Designing a nanobody against proteasome assembly chaperone 3

The target, proteasome assembly chaperone 3 from a Candidatus Lokiarchaeota archaeon (possibly a single domain): MKAIIERSKQLDKIKIHISIFTLHKSYLVLISDQETMGIGNVTLGIPPSIEGMKVSAATHQLFGVQQKILSNIIVEKISSFFNAPVLLLLFLKSISDDQEISKPLILFLNEILIDIPKNGNI

The starting binder, a 118-residue nanobody: QVQLVETGGGLVQPGGSLKLSCAASGSVRSITEMGWYRQAPGKQRELVATMMGMDGYASEDSVKGRFTISRDNAKNTVYLQMNSLKPEDTAVYYCNAWTGKPDGDWYWGQGTQVTVSS

In silico complex, binder last:
Amino acid sequence: MKAIIERSKQLDKIKIHISIFTLHKSYLVLISDQETMGIGNVTLGIPPSIEGMKVSAATHQLFGVQQKILSNIIVEKISSFFNAPVLLLLFLKSISDDQEISKPLILFLNEILIDIPKNGNI
Amino acid sequence: QVQLVETGGGLVQPGGSLKLSCAASGSVRSITEMGWYRQAPGKQRELVATMMGMDGYASEDSVKGRFTISRDNAKNTVYLQMNSLKPEDTAVYYCNAWTGKPDGDWYWGQGTQVTVSS
């Protein structure tokens, strides 16, 4: 399992950690507002095609009831970006129900993805 | 394939205003986010403002209250209204777009120069 991204950013009153690992033709994404990583919400993103075959793009909540909408948005974006299955663990313990964290978190994710070469070339 | 063309840059005095436009063409139905970044000489590229789908927009704190992003869906165009311009706002302004389908990717315009000098 290879880490390709390990980034942290202070977003308002909480610090967000994002790690992206390569798996075989797929990715594991860990997001936490804690210094340690837990399971949290587990969501699988399936891109619109896998290995050239068209499939139905989908998100599947596998575990957890908190942050369903945010998890779906994140995993759908990452799976579309890599055109590969993505397993997301979203472990958020300090988040209030304030919507401000969702937008800053998506912007942080965009910052990360914009700098990743899509095919491994510059 | 998406193409982005920026217009509206130029020279302006401090305290002035400019309105940047970014017109999208090609596979525009795939675009779910459009926004503005800027890069000043010797500095890293930074986010200015972005329009994220139908749910609204976000802007960087350094320009909050002075810059406003808006969208004309009929023309597939986003605008950046820039007020109370300062010399620190001098940069090349780039439009970008995120397409969610069929493959997620970022597309960039060529940029438009904004210069704020006394």

All structures and outcomes described here were computed, and none was measured in an experiment. Residues are numbered sequentially along each chain, not by an antibody scheme.

The starting site was largely helical, mixing hydrophobic target residues (F81, I106, L107, I114) with polar ones (K77, S80, K103, N110). Binder E33 formed a salt bridge with target K77 and a hydrogen bond with N110. The binder's CDR2 lay against target K103 and L107, while W98 in CDR3 rested on target K77 and F81. Each step mutated the baseline, meaning the best design so far.

1. D103→S changed a CDR3 residue that only grazed target S80, N83 and K118. The variant underperformed the starting design in silico by a wide margin. It could not be placed reliably on the target, and the aspartate's faint contacts did not explain so large a loss.

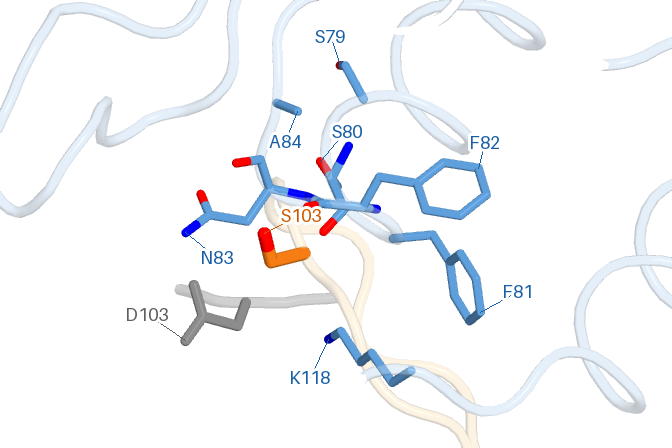
D103→S overlaid on the earlier pose near target S80, N83 and K118, with the old side chain gray, the new one orange and target residues blue. In every panel, a dashed line is a polar contact in that particular model; a bond that most other predictions lack is treated as absent in the text.

2. G104→Y replaced a CDR3 glycine whose backbone hydrogen-bonded to the backbone of target S80 and to K118. Predicted binding was worse, and the pose became uncertain. A backbone this close to the target may have left too little room for an aromatic ring.

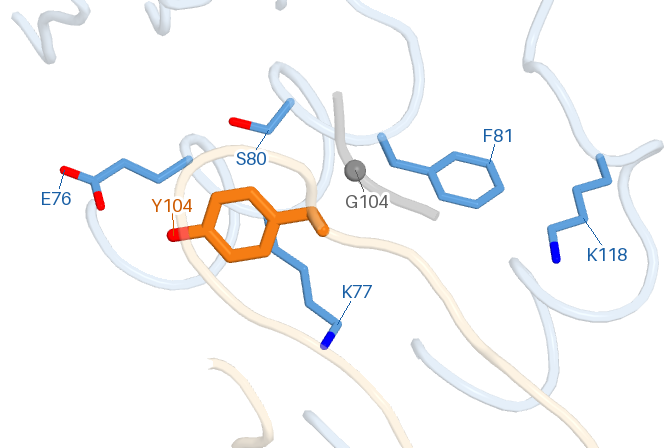
G104→Y beside target K77, S80, F81 and K118.

3. A58→P altered a CDR2 position with no consistent target contact. The design was predicted to bind much worse and had no dependable pose. Proline restricts the backbone and removes an amide hydrogen, so it may have distorted the strand supporting CDR2.

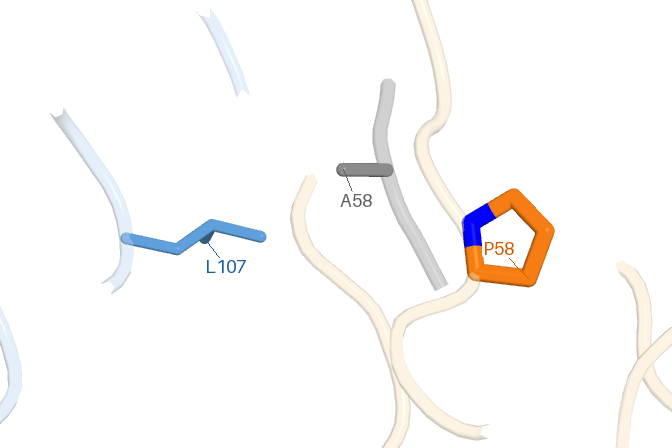
A58→P superimposed on the earlier pose, with target L107.

4. D103→R returned to the aspartate that brushed target S80, N83 and K118. This variant greatly outperformed the baseline in silico and replaced it. The arginine packed against target N83, and binder D105 gained a salt bridge with target K118. The longer reach and the new ion pair probably outweighed the cost of placing arginine near the positively charged K118.

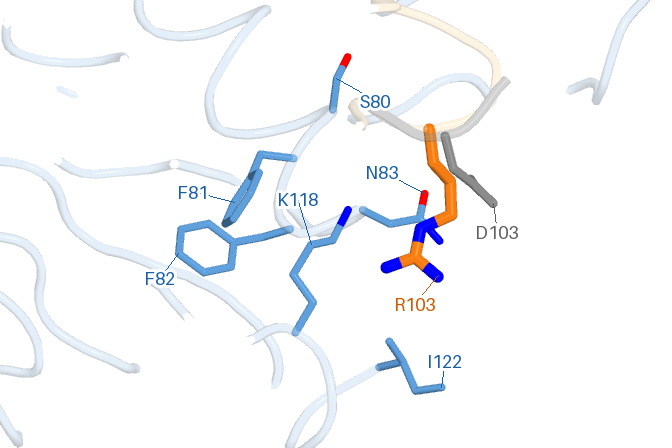
D103→R among target S80, F81, N83 and K118.

5. P102→L exchanged a CDR3 proline that made only glancing contact with target P48. Predicted binding fell sharply, and no reliable pose emerged. With so little contact to lose, the proline may have mattered mainly for holding the loop's shape.

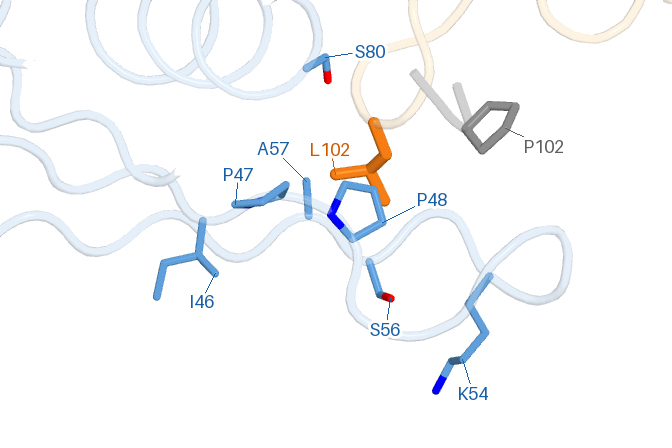
P102→L laid over the earlier pose near target P48, K54 and S56.

6. D55→G and Y57→F came together in CDR2. The aspartate had packed and formed a salt bridge with target K103, and the tyrosine had rested on target L107. The pair underperformed badly in silico, leaving the binding mode unresolved. Losing the salt bridge was a plausible cause, though the missing tyrosine hydroxyl could also have contributed.

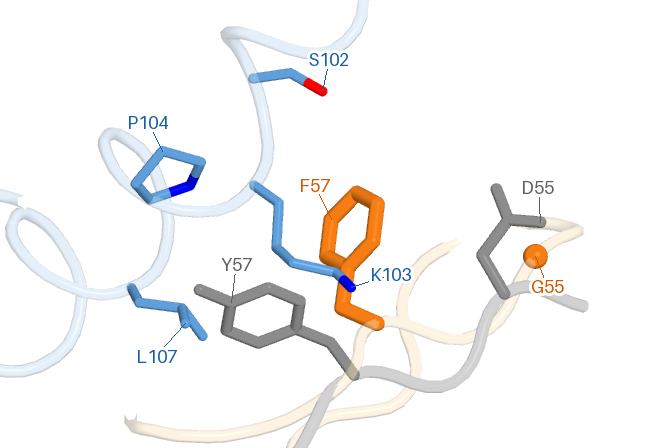
D55→G and Y57→F near target K103, P104 and L107.

7. N96→I, K101→Y, G104→S and D105→F rewrote much of CDR3. N96 had grazed target I114, K101 had no stable partner, G104 had backbone bonds to target S80 and K118, and D105 paired with that lysine. The result was predicted to bind far worse, without a trustworthy pose. Phenylalanine could not keep the salt bridge, but no single mutation could be blamed.

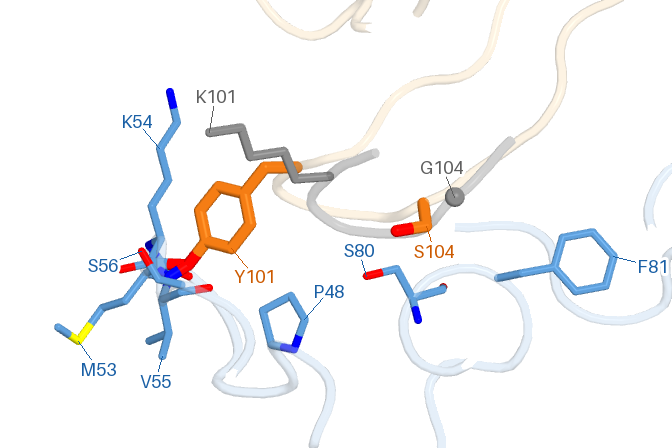
G104→S and K101→Y with target K54, V55, S80 and F81.

8. E33→G, D55→E, R103→Y and G104→M touched all the CDRs. The old residues had engaged the target through K77 and N110 (E33), K103 (D55), N83 (R103), and S80 and K118 (G104). In silico, the variant fell far below the baseline and had no settled pose. Removing the E33 side chain eliminated a polar anchor, one of several possible causes.

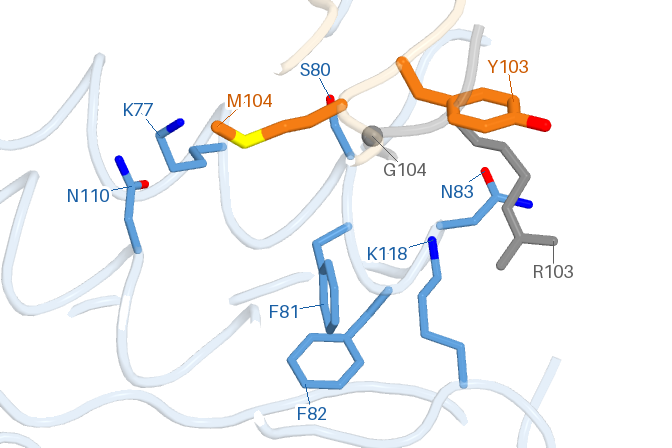
R103→Y and G104→M overlaid on the earlier pose beside target S80, F81, N83 and K118.

9. D55→S, Y57→I, G100→A and R103→Y changed residues that had, respectively, paired with target K103, packed on L107, skimmed S80 and leaned on N83. Much worse binding was predicted, and the placement was again unreliable. Lost charges at binder positions 55 and 103 may have mattered, but their effects could not be separated from the rest.

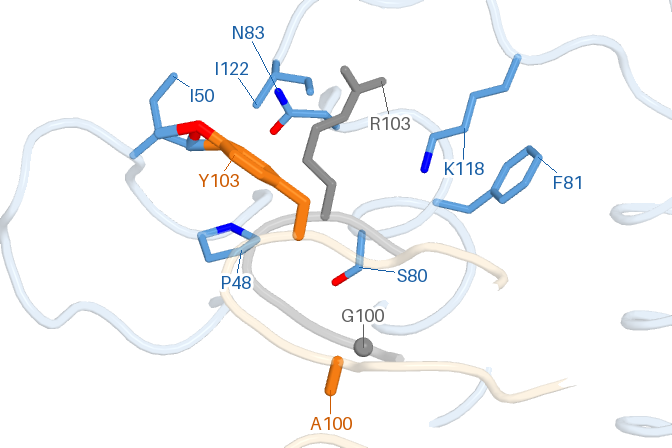
R103→Y and G100→A near target P48, S80 and N83.

10. T50→F and W106→T swapped a CDR2 threonine lying on target L107 and a CDR3 tryptophan lying on target N110 and I114. The design underperformed heavily in silico. F50 still packed on L107, but T106 only brushed target F81, while binder W98 picked up target N110, L113 and I114. Threonine was probably too small to cover this patch, although crowding by F50 could not be excluded.

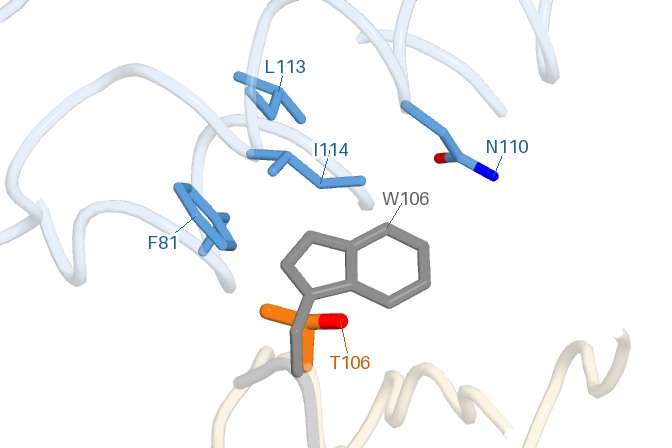
W106→T facing target F81, N110, L113 and I114.

11. G100→R and W106→F replaced a glycine that by now only skimmed target S80 and the tryptophan on target N110 and I114. The pair was predicted to bind better and became the baseline. R100 formed a salt bridge with target E76, while F106 kept the tryptophan's partners and added target F81 and L113. Charge pairing and a better-fitting ring may both have helped, since neither was tested alone.

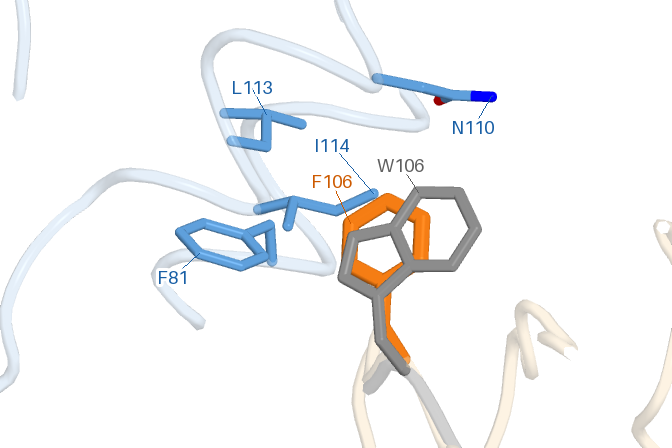
W106→F against target F81, N110, L113 and I114.

12. D55→N, R103→K, G104→D and F106→I were applied together. In this baseline, D55 lightly touched target K103, R103 packed on N83, G104 bonded to the S80 backbone, and F106 covered F81, N110, L113 and I114. The variant underperformed greatly in silico and lacked a credible pose. Several swaps looked conservative, but their changes in shape and charge may have added up.

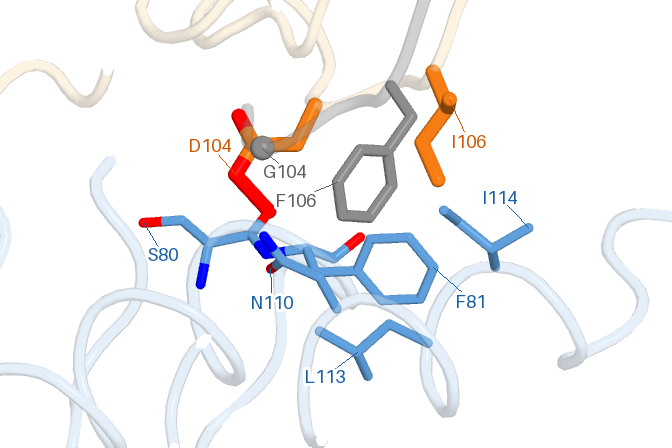
F106→I and G104→D near target S80, F81, L113 and I114.

13. Y57→F and F106→R altered a tyrosine now just grazing target K103 and the ring covering target F81, N110, L113 and I114. Predicted binding dropped steeply, with no convincing pose. A charge on that largely hydrophobic patch was the likelier problem, though Y57→F was not tested separately.

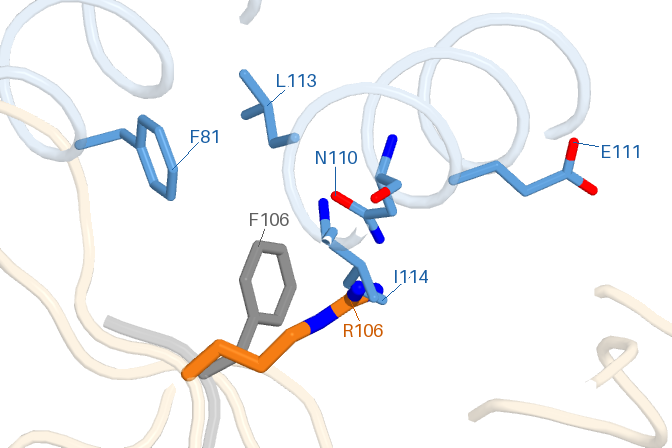
F106→R superimposed on the earlier pose at target F81, N110, L113 and I114.

14. G56→F added a ring to a CDR2 position in marginal contact with target K103. The design performed about the same in silico, and the baseline stayed. The phenylalanine also only grazed K103, suggesting room for bulk but little to grip.

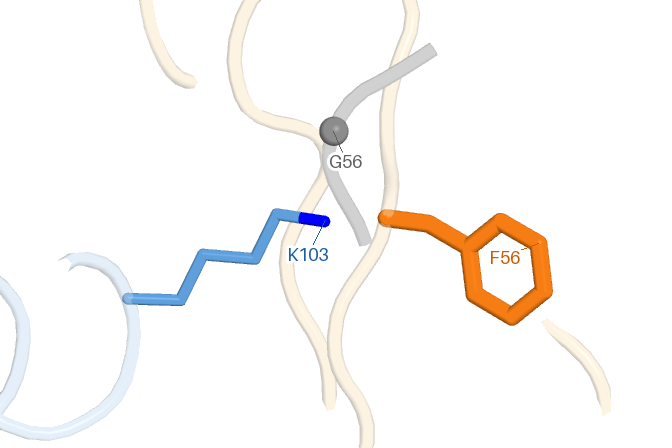
G56→F beside target K103.

15. G104→V and F106→I changed the glycine bonded to target S80 and the ring on target F81, N110, L113 and I114. This pair was predicted to bind worse. V104 kept a backbone hydrogen bond to S80 and packed on target K77, S80 and F81. I106 held only F81 and I114, binder W98 gained target N110, L113 and I114, and binder R103 lost target N83. The loop seemed to accommodate valine, but its new packing apparently did not repay the losses.

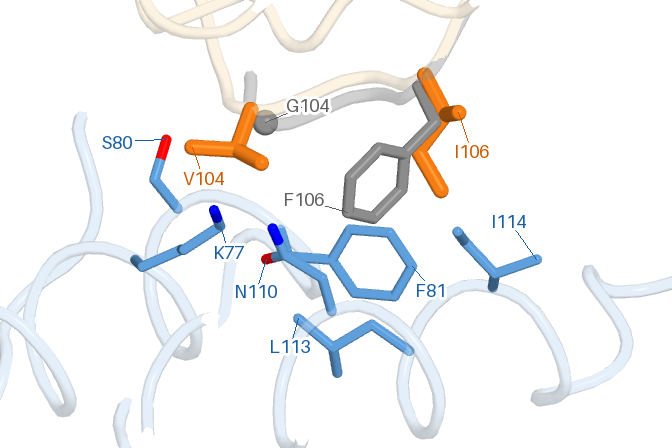
F106→I and G104→V with target K77, S80, F81 and I114.

16. R29→S, M52→L, G56→P and K101→F were combined. R29 and K101 had no lasting target contacts, M52 packed on target K103 and L107, and G56 brushed K103. The variant outperformed the baseline in silico and took its place. S29, L52 and P56 had the same contacts, or lack of them, as their predecessors, but F101 packed on target K54 and V55. Binder R100, P102 and Y57 gained target S56, G52 and P104, respectively, while binder Y37 lost target I114. Reaching further onto the target loop plausibly helped, though no mutation earned individual credit.

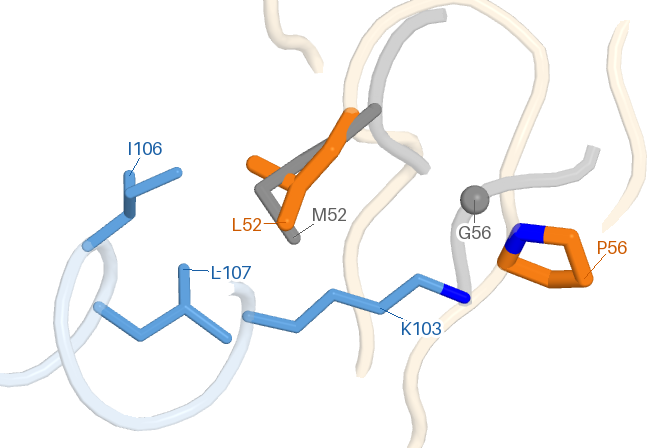
M52→L and G56→P near target K103, I106 and L107.

The best design overall carried R29→S, M52→L, G56→P, G100→R, K101→F, D103→R and W106→F. It had a confidently modelled interface and was predicted to bind far better than the start.

Its sequence: QVQLVETGGGLVQPGGSLKLSCAASGSVSSITEMGWYRQAPGKQRELVATMLGMDPYASEDSVKGRFTISRDNAKNTVYLQMNSLKPEDTAVYYCNAWTRFPRGDFYWGQGTQVTVSS

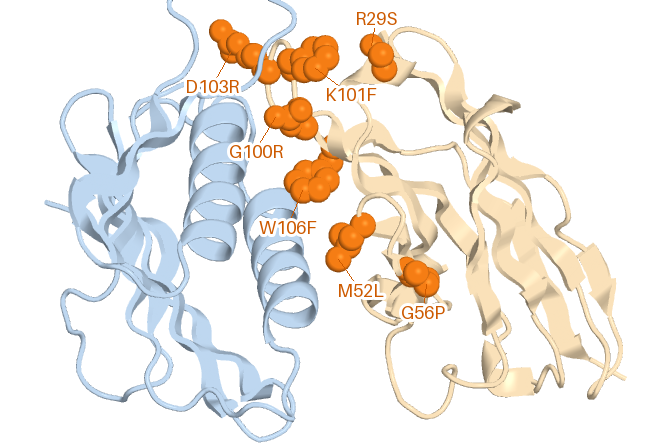
The final complex, with the target pale blue, the binder pale orange and side chains differing from the start as orange spheres.

The predictions favored a hydrophobic core edged with polar contacts. At the core, binder F106 covered target F81, N110, L113 and I114, flanked by W98 and W108, while binder L47, T50, L52 and Y57 gathered on target L107. Around it, the favored designs had an acid at binder 33 for target K77, arginine at 100 for E76, arginine at 103 against N83, and an aromatic ring at 101 on K54 and V55. Of these, only R103 was shown to help on its own.

The predictions also favored keeping binder G104, with its backbone bond to target S80, along with P102, D55 and Y57. They argued against serine at binder 103, proline at 58, and small, aliphatic or charged replacements for the ring at 106, although the evidence at 55, 57 and 106 came only from combined mutations.